The site on this L,D-transpeptidase family protein from Acuticoccus posed a problem of mixed chemistry. Aliphatic and aromatic side chains, which favor burial, lay among arginines and loop backbone, which need water or polar partners. A 71-residue helical minibinder had to accommodate both. All structures and binding outcomes described here were computed, not measured.

The target sequence: MLVNVEGRVMRAAMGRSGIGTLKREGDGATPRGRMTPLAALTRGRVVTGYAALPVPHRGVRPADGWCDDAGSGRYNAYVRRPYAGSHEALLREDGLYDVVVATDDNQRPRVRRLGSAIFVHMARPAMTPTEGCLAFPRAAWQRAIVPLGPYLIGIEPRPRR

The starting binder: QSLSEILSKMSDDELRDNKIDAFMEVNGGDSKKEKKEAFDIAETFVDVMSKRNPKKKKKYDRYLEIHEKLV

Here is the predicted structure of the unmutated complex.
Amino acid sequence: MLVNVEGRVMRAAMGRSGIGTLKREGDGATPRGRMTPLAALTRGRVVTGYAALPVPHRGVRPADGWCDDAGSGRYNAYVRRPYAGSHEALLREDGLYDVVVATDDNQRPRVRRLGSAIFVHMARPAMTPTEGCLAFPRAAWQRAIVPLGPYLIGIEPRPRR
Amino acid sequence: QSLSEILSKMSDDELRDNKIDAFMEVNGGDSKKEKKEAFDIAETFVDVMSKRNPKKKKKYDRYLEIHEKLV
Repeated sequence: MLVNVEGRVMRAAMGRSGIGTLKREGDGATPRGRMTPLAALTRGRVVTGYAALPVPHRGVRPADGWCDDAGSGRYNAYVRRPYAGSHEALLREDGLYDVVVATDDNQRPRVRRLGSAIFVHMARPAMTPTEGCLAFPRAAWQRAIVPLGPYLIGIEPRPRR
Repeated sequence: QSLSEILSKMSDDELRDNKIDAFMEVNGGDSKKEKKEAFDIAETFVDVMSKRNPKKKKKYDRYLEIHEKLV
């Protein structure tokens, strides 16, 4: 699947359900539209090739979590672990979150049940589908060719009129 | 003791590590008031960090710009 990032067309893995317009929690779709990176958590030295990251960032910690509990006031937001509600741990041993980028999906405003935890992260080998996130190959991150700028998903760049 | 005074006593490492948590709280607020309060904290981090490293001020202002849209 192709995305536009800062004028570059790049391959990315996307949600198993393709690009969705009316996204719901758990539907496996990548949201159609413009998606802006907000912050990044990193593990190890995978982003060493970047001269500077254009978002707030730090190393990931075991206590870093992200709430996906539609019944919580922290739905689709960072939480510190341990946390009583349903959530993901952002420190993963499988390497998928060796870079994990929080985005503005469902944040303007945040609406419960309309999706959570749509990140940008590492792709699995063979670019297998995600549950809705964007994913780029590890080599692309290591070579610093994945921009941390707005992503255009299923939409065209603004025409030159 | 003001937040600015507290942050001014932090090391560069402490400021770097805590600034992203301030920005994460802009996202985490459930009301406009909570988001505004978190944003004001993030602005204070940016002010202190910009005074310490003026050459990074444009980058720090960009962080505020992208998060202000959540408020």

Binder helix 2 ran across target A39, P56 and Y78 and formed salt bridges with R58 and R74. Helix 4 lay against target L38 and the loop from P54 to P56. Each mutant was made from, and compared with, the best design so far, called the baseline.

The first change, K35F, replaced a helix 3 lysine that had no steady target contact. The mutant showed poorer predicted binding and was dropped. It could not be placed reliably on the target, so contacts offered no explanation.

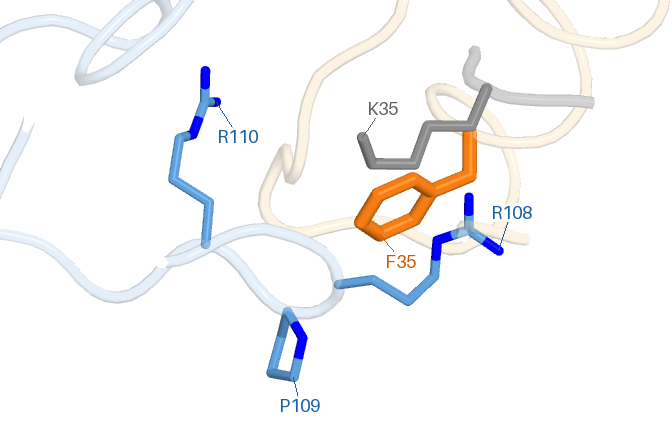
K35F near target R108, P109 and R110, with the old side chain gray, the new one orange and target residues blue. These views use one predicted model apiece and draw its polar contacts as dashes; the discussion ignores those that don't recur across predictions.

S11T altered a loop serine with no lasting target contact, and I20F a helix 2 isoleucine resting on target A39, P56, H57 and R58. The modelled interaction benefited greatly, and both changes entered the baseline. F20 kept those partners and also reached target L41, while T11 stayed uninvolved. The larger ring probably filled this patch better, although neither change was tested alone.

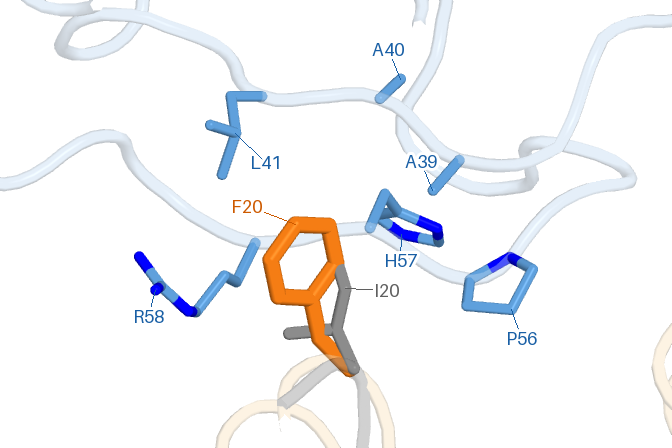
I20F beside target A39, L41, P56, H57 and R58.

I66K changed a helix 4 isoleucine that leaned on target L38. Predicted engagement waned, and the baseline stood. K66 lay against target T36 instead, and binder N27 lost target A77. Trading nonpolar cover of L38 for a charged side chain was the likely cost.

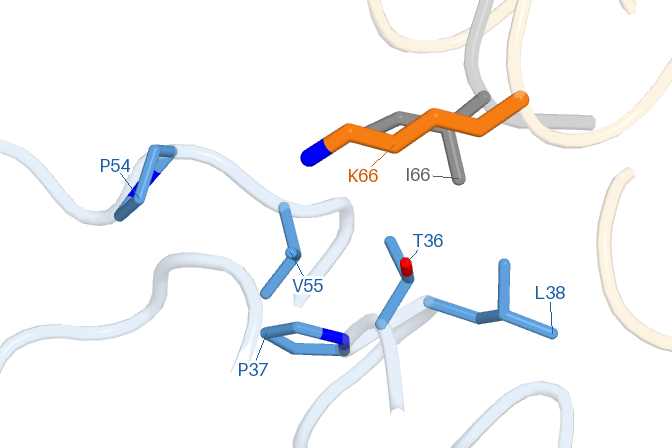
I66K with target T36, P37 and L38.

N27L removed a helix 2 asparagine that touched target A77 and hydrogen-bonded to Q107 and the Y78 backbone. This mutant showed better computed binding and became the baseline. L27 nestled against target W66, A77 and Q107 and made a backbone hydrogen bond to R110, although binder H67 left target P56. Nonpolar packing apparently repaid the lost amide bonds.

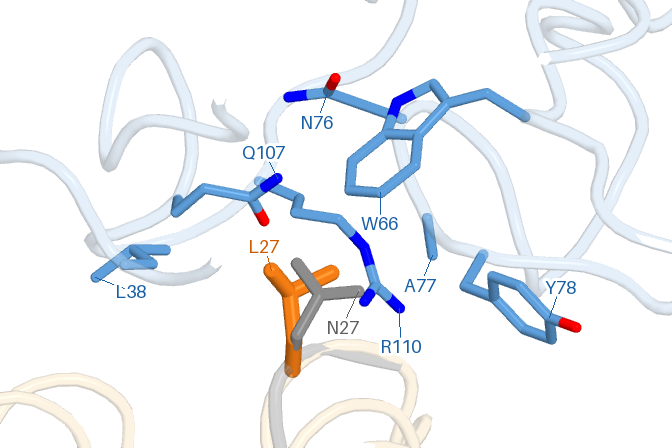
N27L among target W66, A77, Y78, Q107 and R110.

F23P replaced a helix 2 ring lying on target P56, and D30S a loop aspartate that touched target G73 and paired with R110. The predicted interaction suffered badly, and both were discarded. No dependable pose emerged. Proline may have distorted the helix, and serine could not supply the salt bridge, but their effects were inseparable.

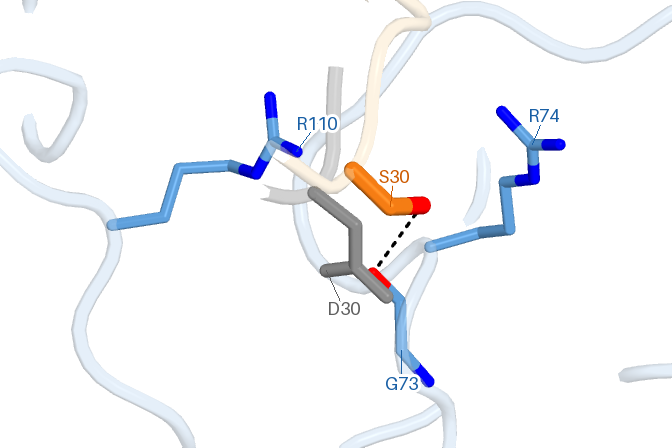
D30S near target G73, R74 and R110.

F23Y added a hydroxyl to that same ring, while E25T removed a helix 2 glutamate paired with target R74. Modelled engagement waned sharply, leaving the baseline in place. The binder's position was again uncertain. A poorly accommodated hydroxyl, the missing charge, or both could have been responsible.

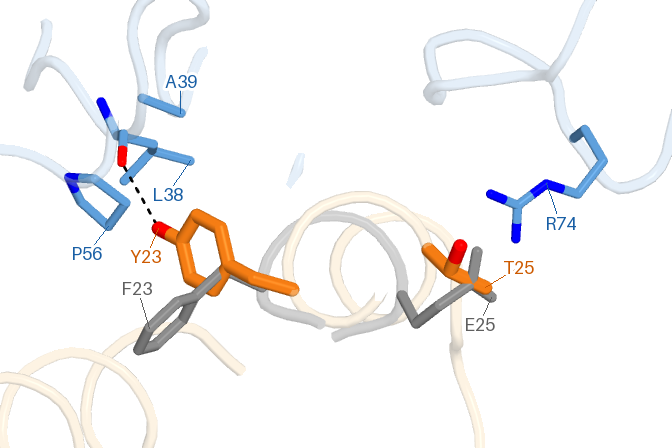
F23Y and E25T with target L38, A39, P56 and R74.

D17T changed a helix 2 aspartate that rested against target R58 and formed a salt bridge with R61. The mutant showed far poorer predicted binding and was rejected. T17 managed only a hydrogen bond to R61, and binder K69 and L70 lost target R108 and Q107, respectively. A neutral hydroxyl seemed a poor substitute for a carboxylate beside these arginines.

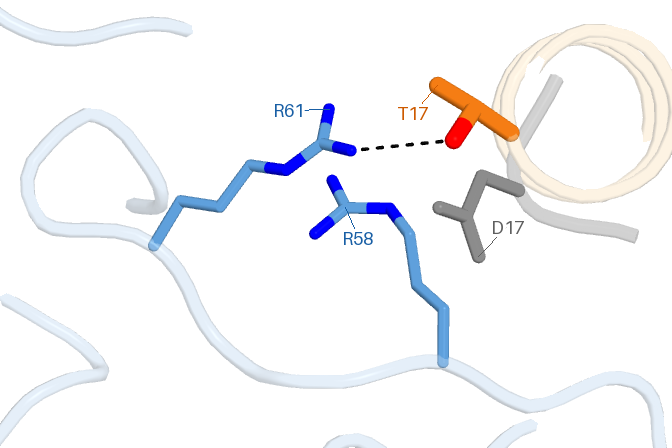
D17T beside target R58 and R61.

M24L and E25Y altered helix 2 neighbors, the methionine touching target Y78 and the glutamate paired with target R74. The computed interaction suffered severely, and neither was kept. L24 still met Y78, but Y25 only grazed R74. Losing the salt bridge was a plausible cause, as with E25T, though both glutamate changes came with another substitution.

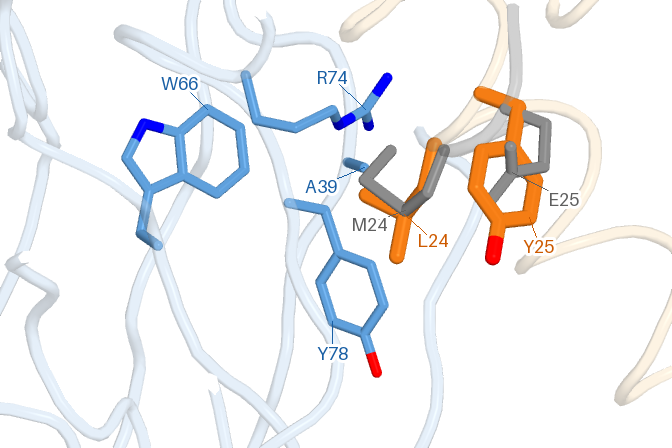
M24L and E25Y with target W66, R74 and Y78.

In helix 4, H67Q replaced a histidine that packed against target L38 and bonded to its backbone, and L70M a leucine touching target L38, Q107 and R108. Predicted engagement waned, so the baseline remained. M70 kept those partners and added target D104, but Q67 hardly reached L38, and binder L27 shifted from target W66 and A77 to L38. The histidine's lost backbone bond may have mattered.

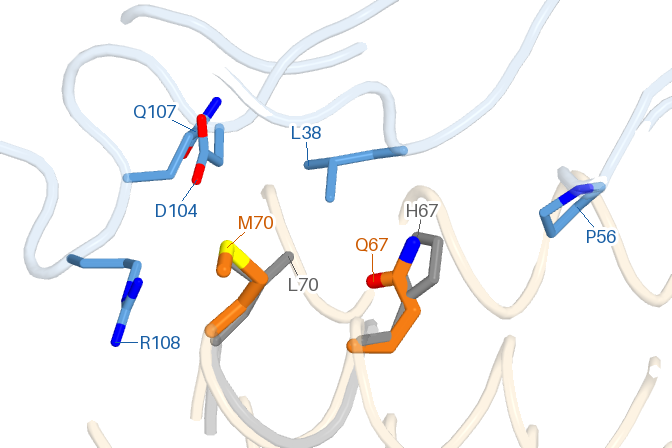
H67Q and L70M near target L38, D104, Q107 and R108.

K19M changed a helix 2 lysine lying on target P56, while L27N reverted the leucine against target W66, A77 and Q107. The mutant showed essentially unchanged predicted binding and was not adopted. M19 found no steady partner, N27 regained its hydrogen bonds while touching W66 and A77, and binder H67 returned to target P56. Either leucine's earlier advantage depended on context or K19M offset its loss.

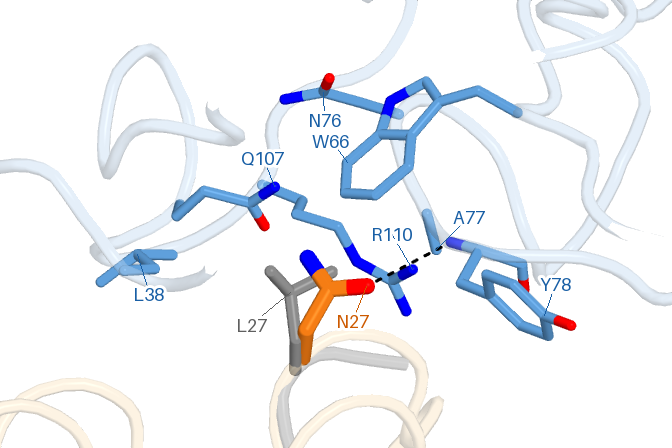
L27N among target W66, A77, Y78 and Q107.

M24W enlarged the residue on target Y78, and G28Q a helix 2 glycine that skimmed target G73, R74, A77 and R110. The modelled interaction was largely unaffected, and the baseline was retained. W24 spread over target A39, W66, Y78 and A102, and Q28 hydrogen-bonded to R74 and the Y78 backbone. However, binder D17 and D21 lost their salt bridges to target R61 and R58. Gains at one end of the helix seemingly cancelled losses at the other.

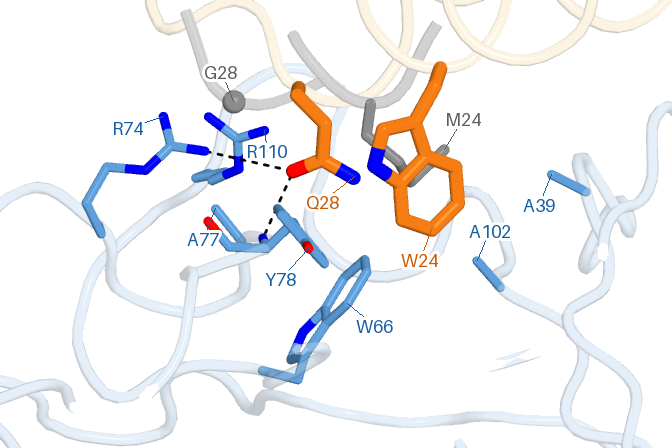
M24W and G28Q with target A39, W66, R74, Y78 and A102.

M24Y again replaced the methionine on target Y78, alongside K59W at a helix 4 lysine that brushed target A52 and L53. Computed engagement fell steeply, and the pair was dropped. Y24 reached the same residues as W24 had, and W59 lay on target A52 and P54, while binder L27 lost target A77 and binder L70 lost target Q107. The bulk may have unseated the helices, but the contacts did not readily explain so large a loss.

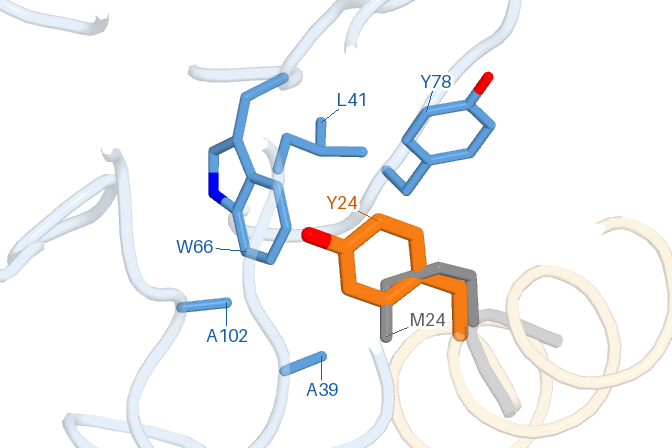
M24Y beside target A39, W66, Y78 and A102.

M24L, facing target Y78, returned with Y63F, at a helix 4 tyrosine that covered target P54, V55 and P56 and hydrogen-bonded to the L53 and V55 backbone. This mutant showed much poorer predicted binding and was set aside. L24 and F63 preserved the local packing, but the backbone bonds vanished. That suggested the loop needed a polar partner, although M24L, present in an earlier large loss too, could have shared the blame.

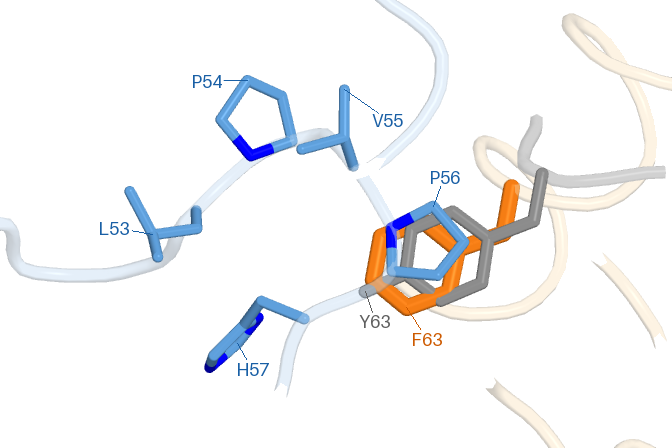
Y63F against target L53, P54, V55 and P56.

K59I alone replaced the lysine at the edge of target A52 and L53. The predicted interaction benefited, and I59 joined the baseline. It made only glancing contact with those residues and P54, too little to explain the gain. A compact nonpolar side chain perhaps suited this greasy loop better than a charge.

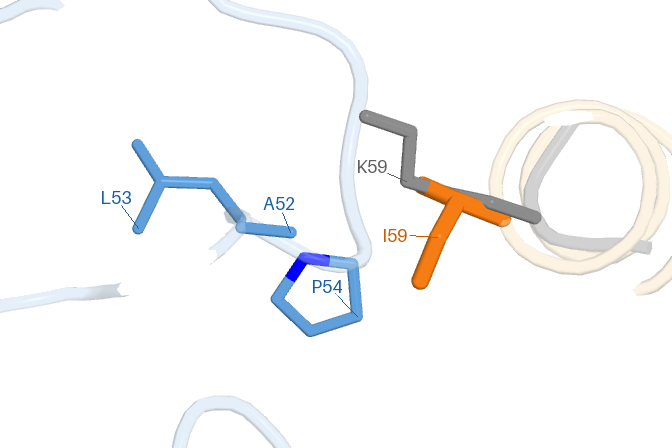
K59I near target A52, L53 and P54.

L27K replaced the leucine on target W66, A77 and Q107, and Y63H the tyrosine bonded to the target L53 and V55 backbone. Modelled engagement waned, and the baseline held. H63 reproduced tyrosine's contacts, whereas K27 kept W66 and gained target L38 but lost A77 and Q107. The lysine therefore looked the likelier culprit.

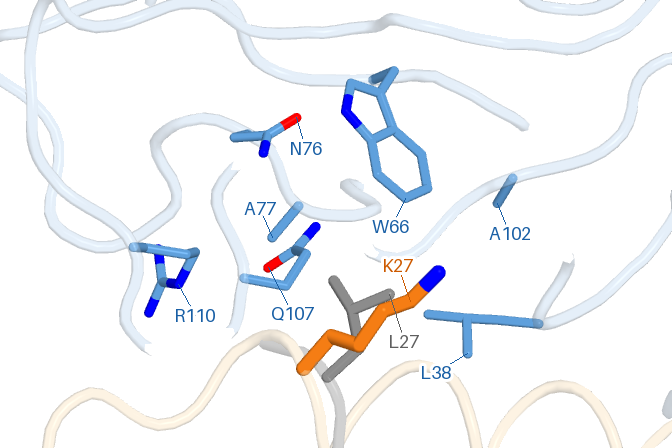
L27K among target L38, W66, A77 and Q107.

I66L swapped the isoleucine on target L38 for its isomer. The mutant showed about the same predicted binding and was not retained. L66 sat only loosely near target T36, P37, L38, P54 and V55. Close packing on L38 thus seemed dispensable here, pointing to charge as the trouble with I66K.

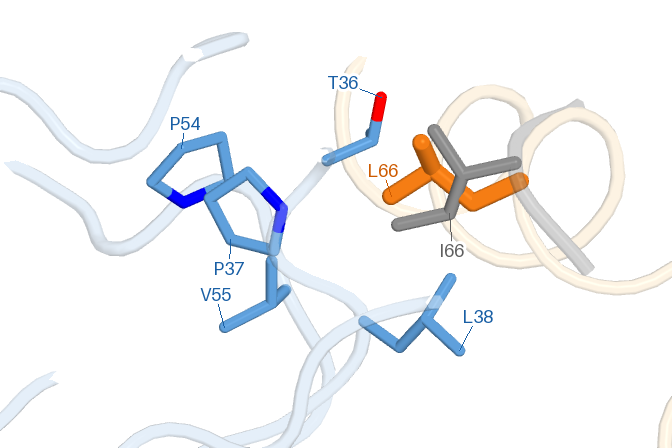
I66L with target T36, P37, L38, P54 and V55.

Y63H and I66L were then combined, replacing the tyrosine on the target's P54 loop and the isoleucine on target L38. The computed interaction benefited, and both were kept. H63 maintained the loop packing and backbone bonds, and L66 settled onto target V55. Since I66L alone had been neutral, histidine appeared to help in this setting, possibly by leaving the leucine more room.

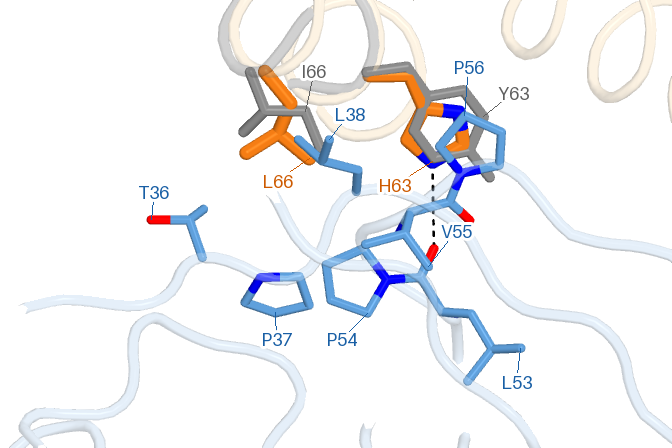
Y63H and I66L beside target L38, L53, P54, V55 and P56.

That mutant was the best overall, carrying S11T, I20F, N27L, K59I, Y63H and I66L. Its interface was confidently modelled, and its predicted binding was far better than at the start.

The final binder: QSLSEILSKMTDDELRDNKFDAFMEVLGGDSKKEKKEAFDIAETFVDVMSKRNPKKKKIYDRHLELHEKLV

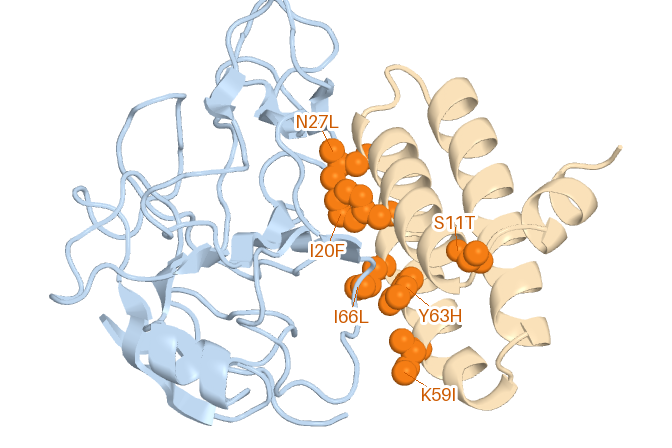
The whole final complex, with the target pale blue, the binder pale orange and side chains that differ from the start as orange spheres.

Taken together, the predictions favored a nonpolar face on binder helix 2: phenylalanine at 20 reaching target L41, F23 on target P56, M24 on target Y78 and, less decisively, leucine at 27 by target W66. They favored flanking acids, with binder D17 and D21 facing target R58 and R61, E25 facing target R74, and D30 facing target R110, though only D17 was tested alone. On helix 4 they preferred isoleucine at 59, a hydrogen-bonding ring at 63, best as histidine with leucine at 66, and retention of H67 and L70 on target L38. They disfavored neutralizing the acids tested, lysine at 66 and phenylalanine at 35. On the weaker evidence of paired changes, they also argued against proline or tyrosine at 23, leucine or tyrosine at 24, lysine at 27 and a ring at 63 unable to bond to the target backbone.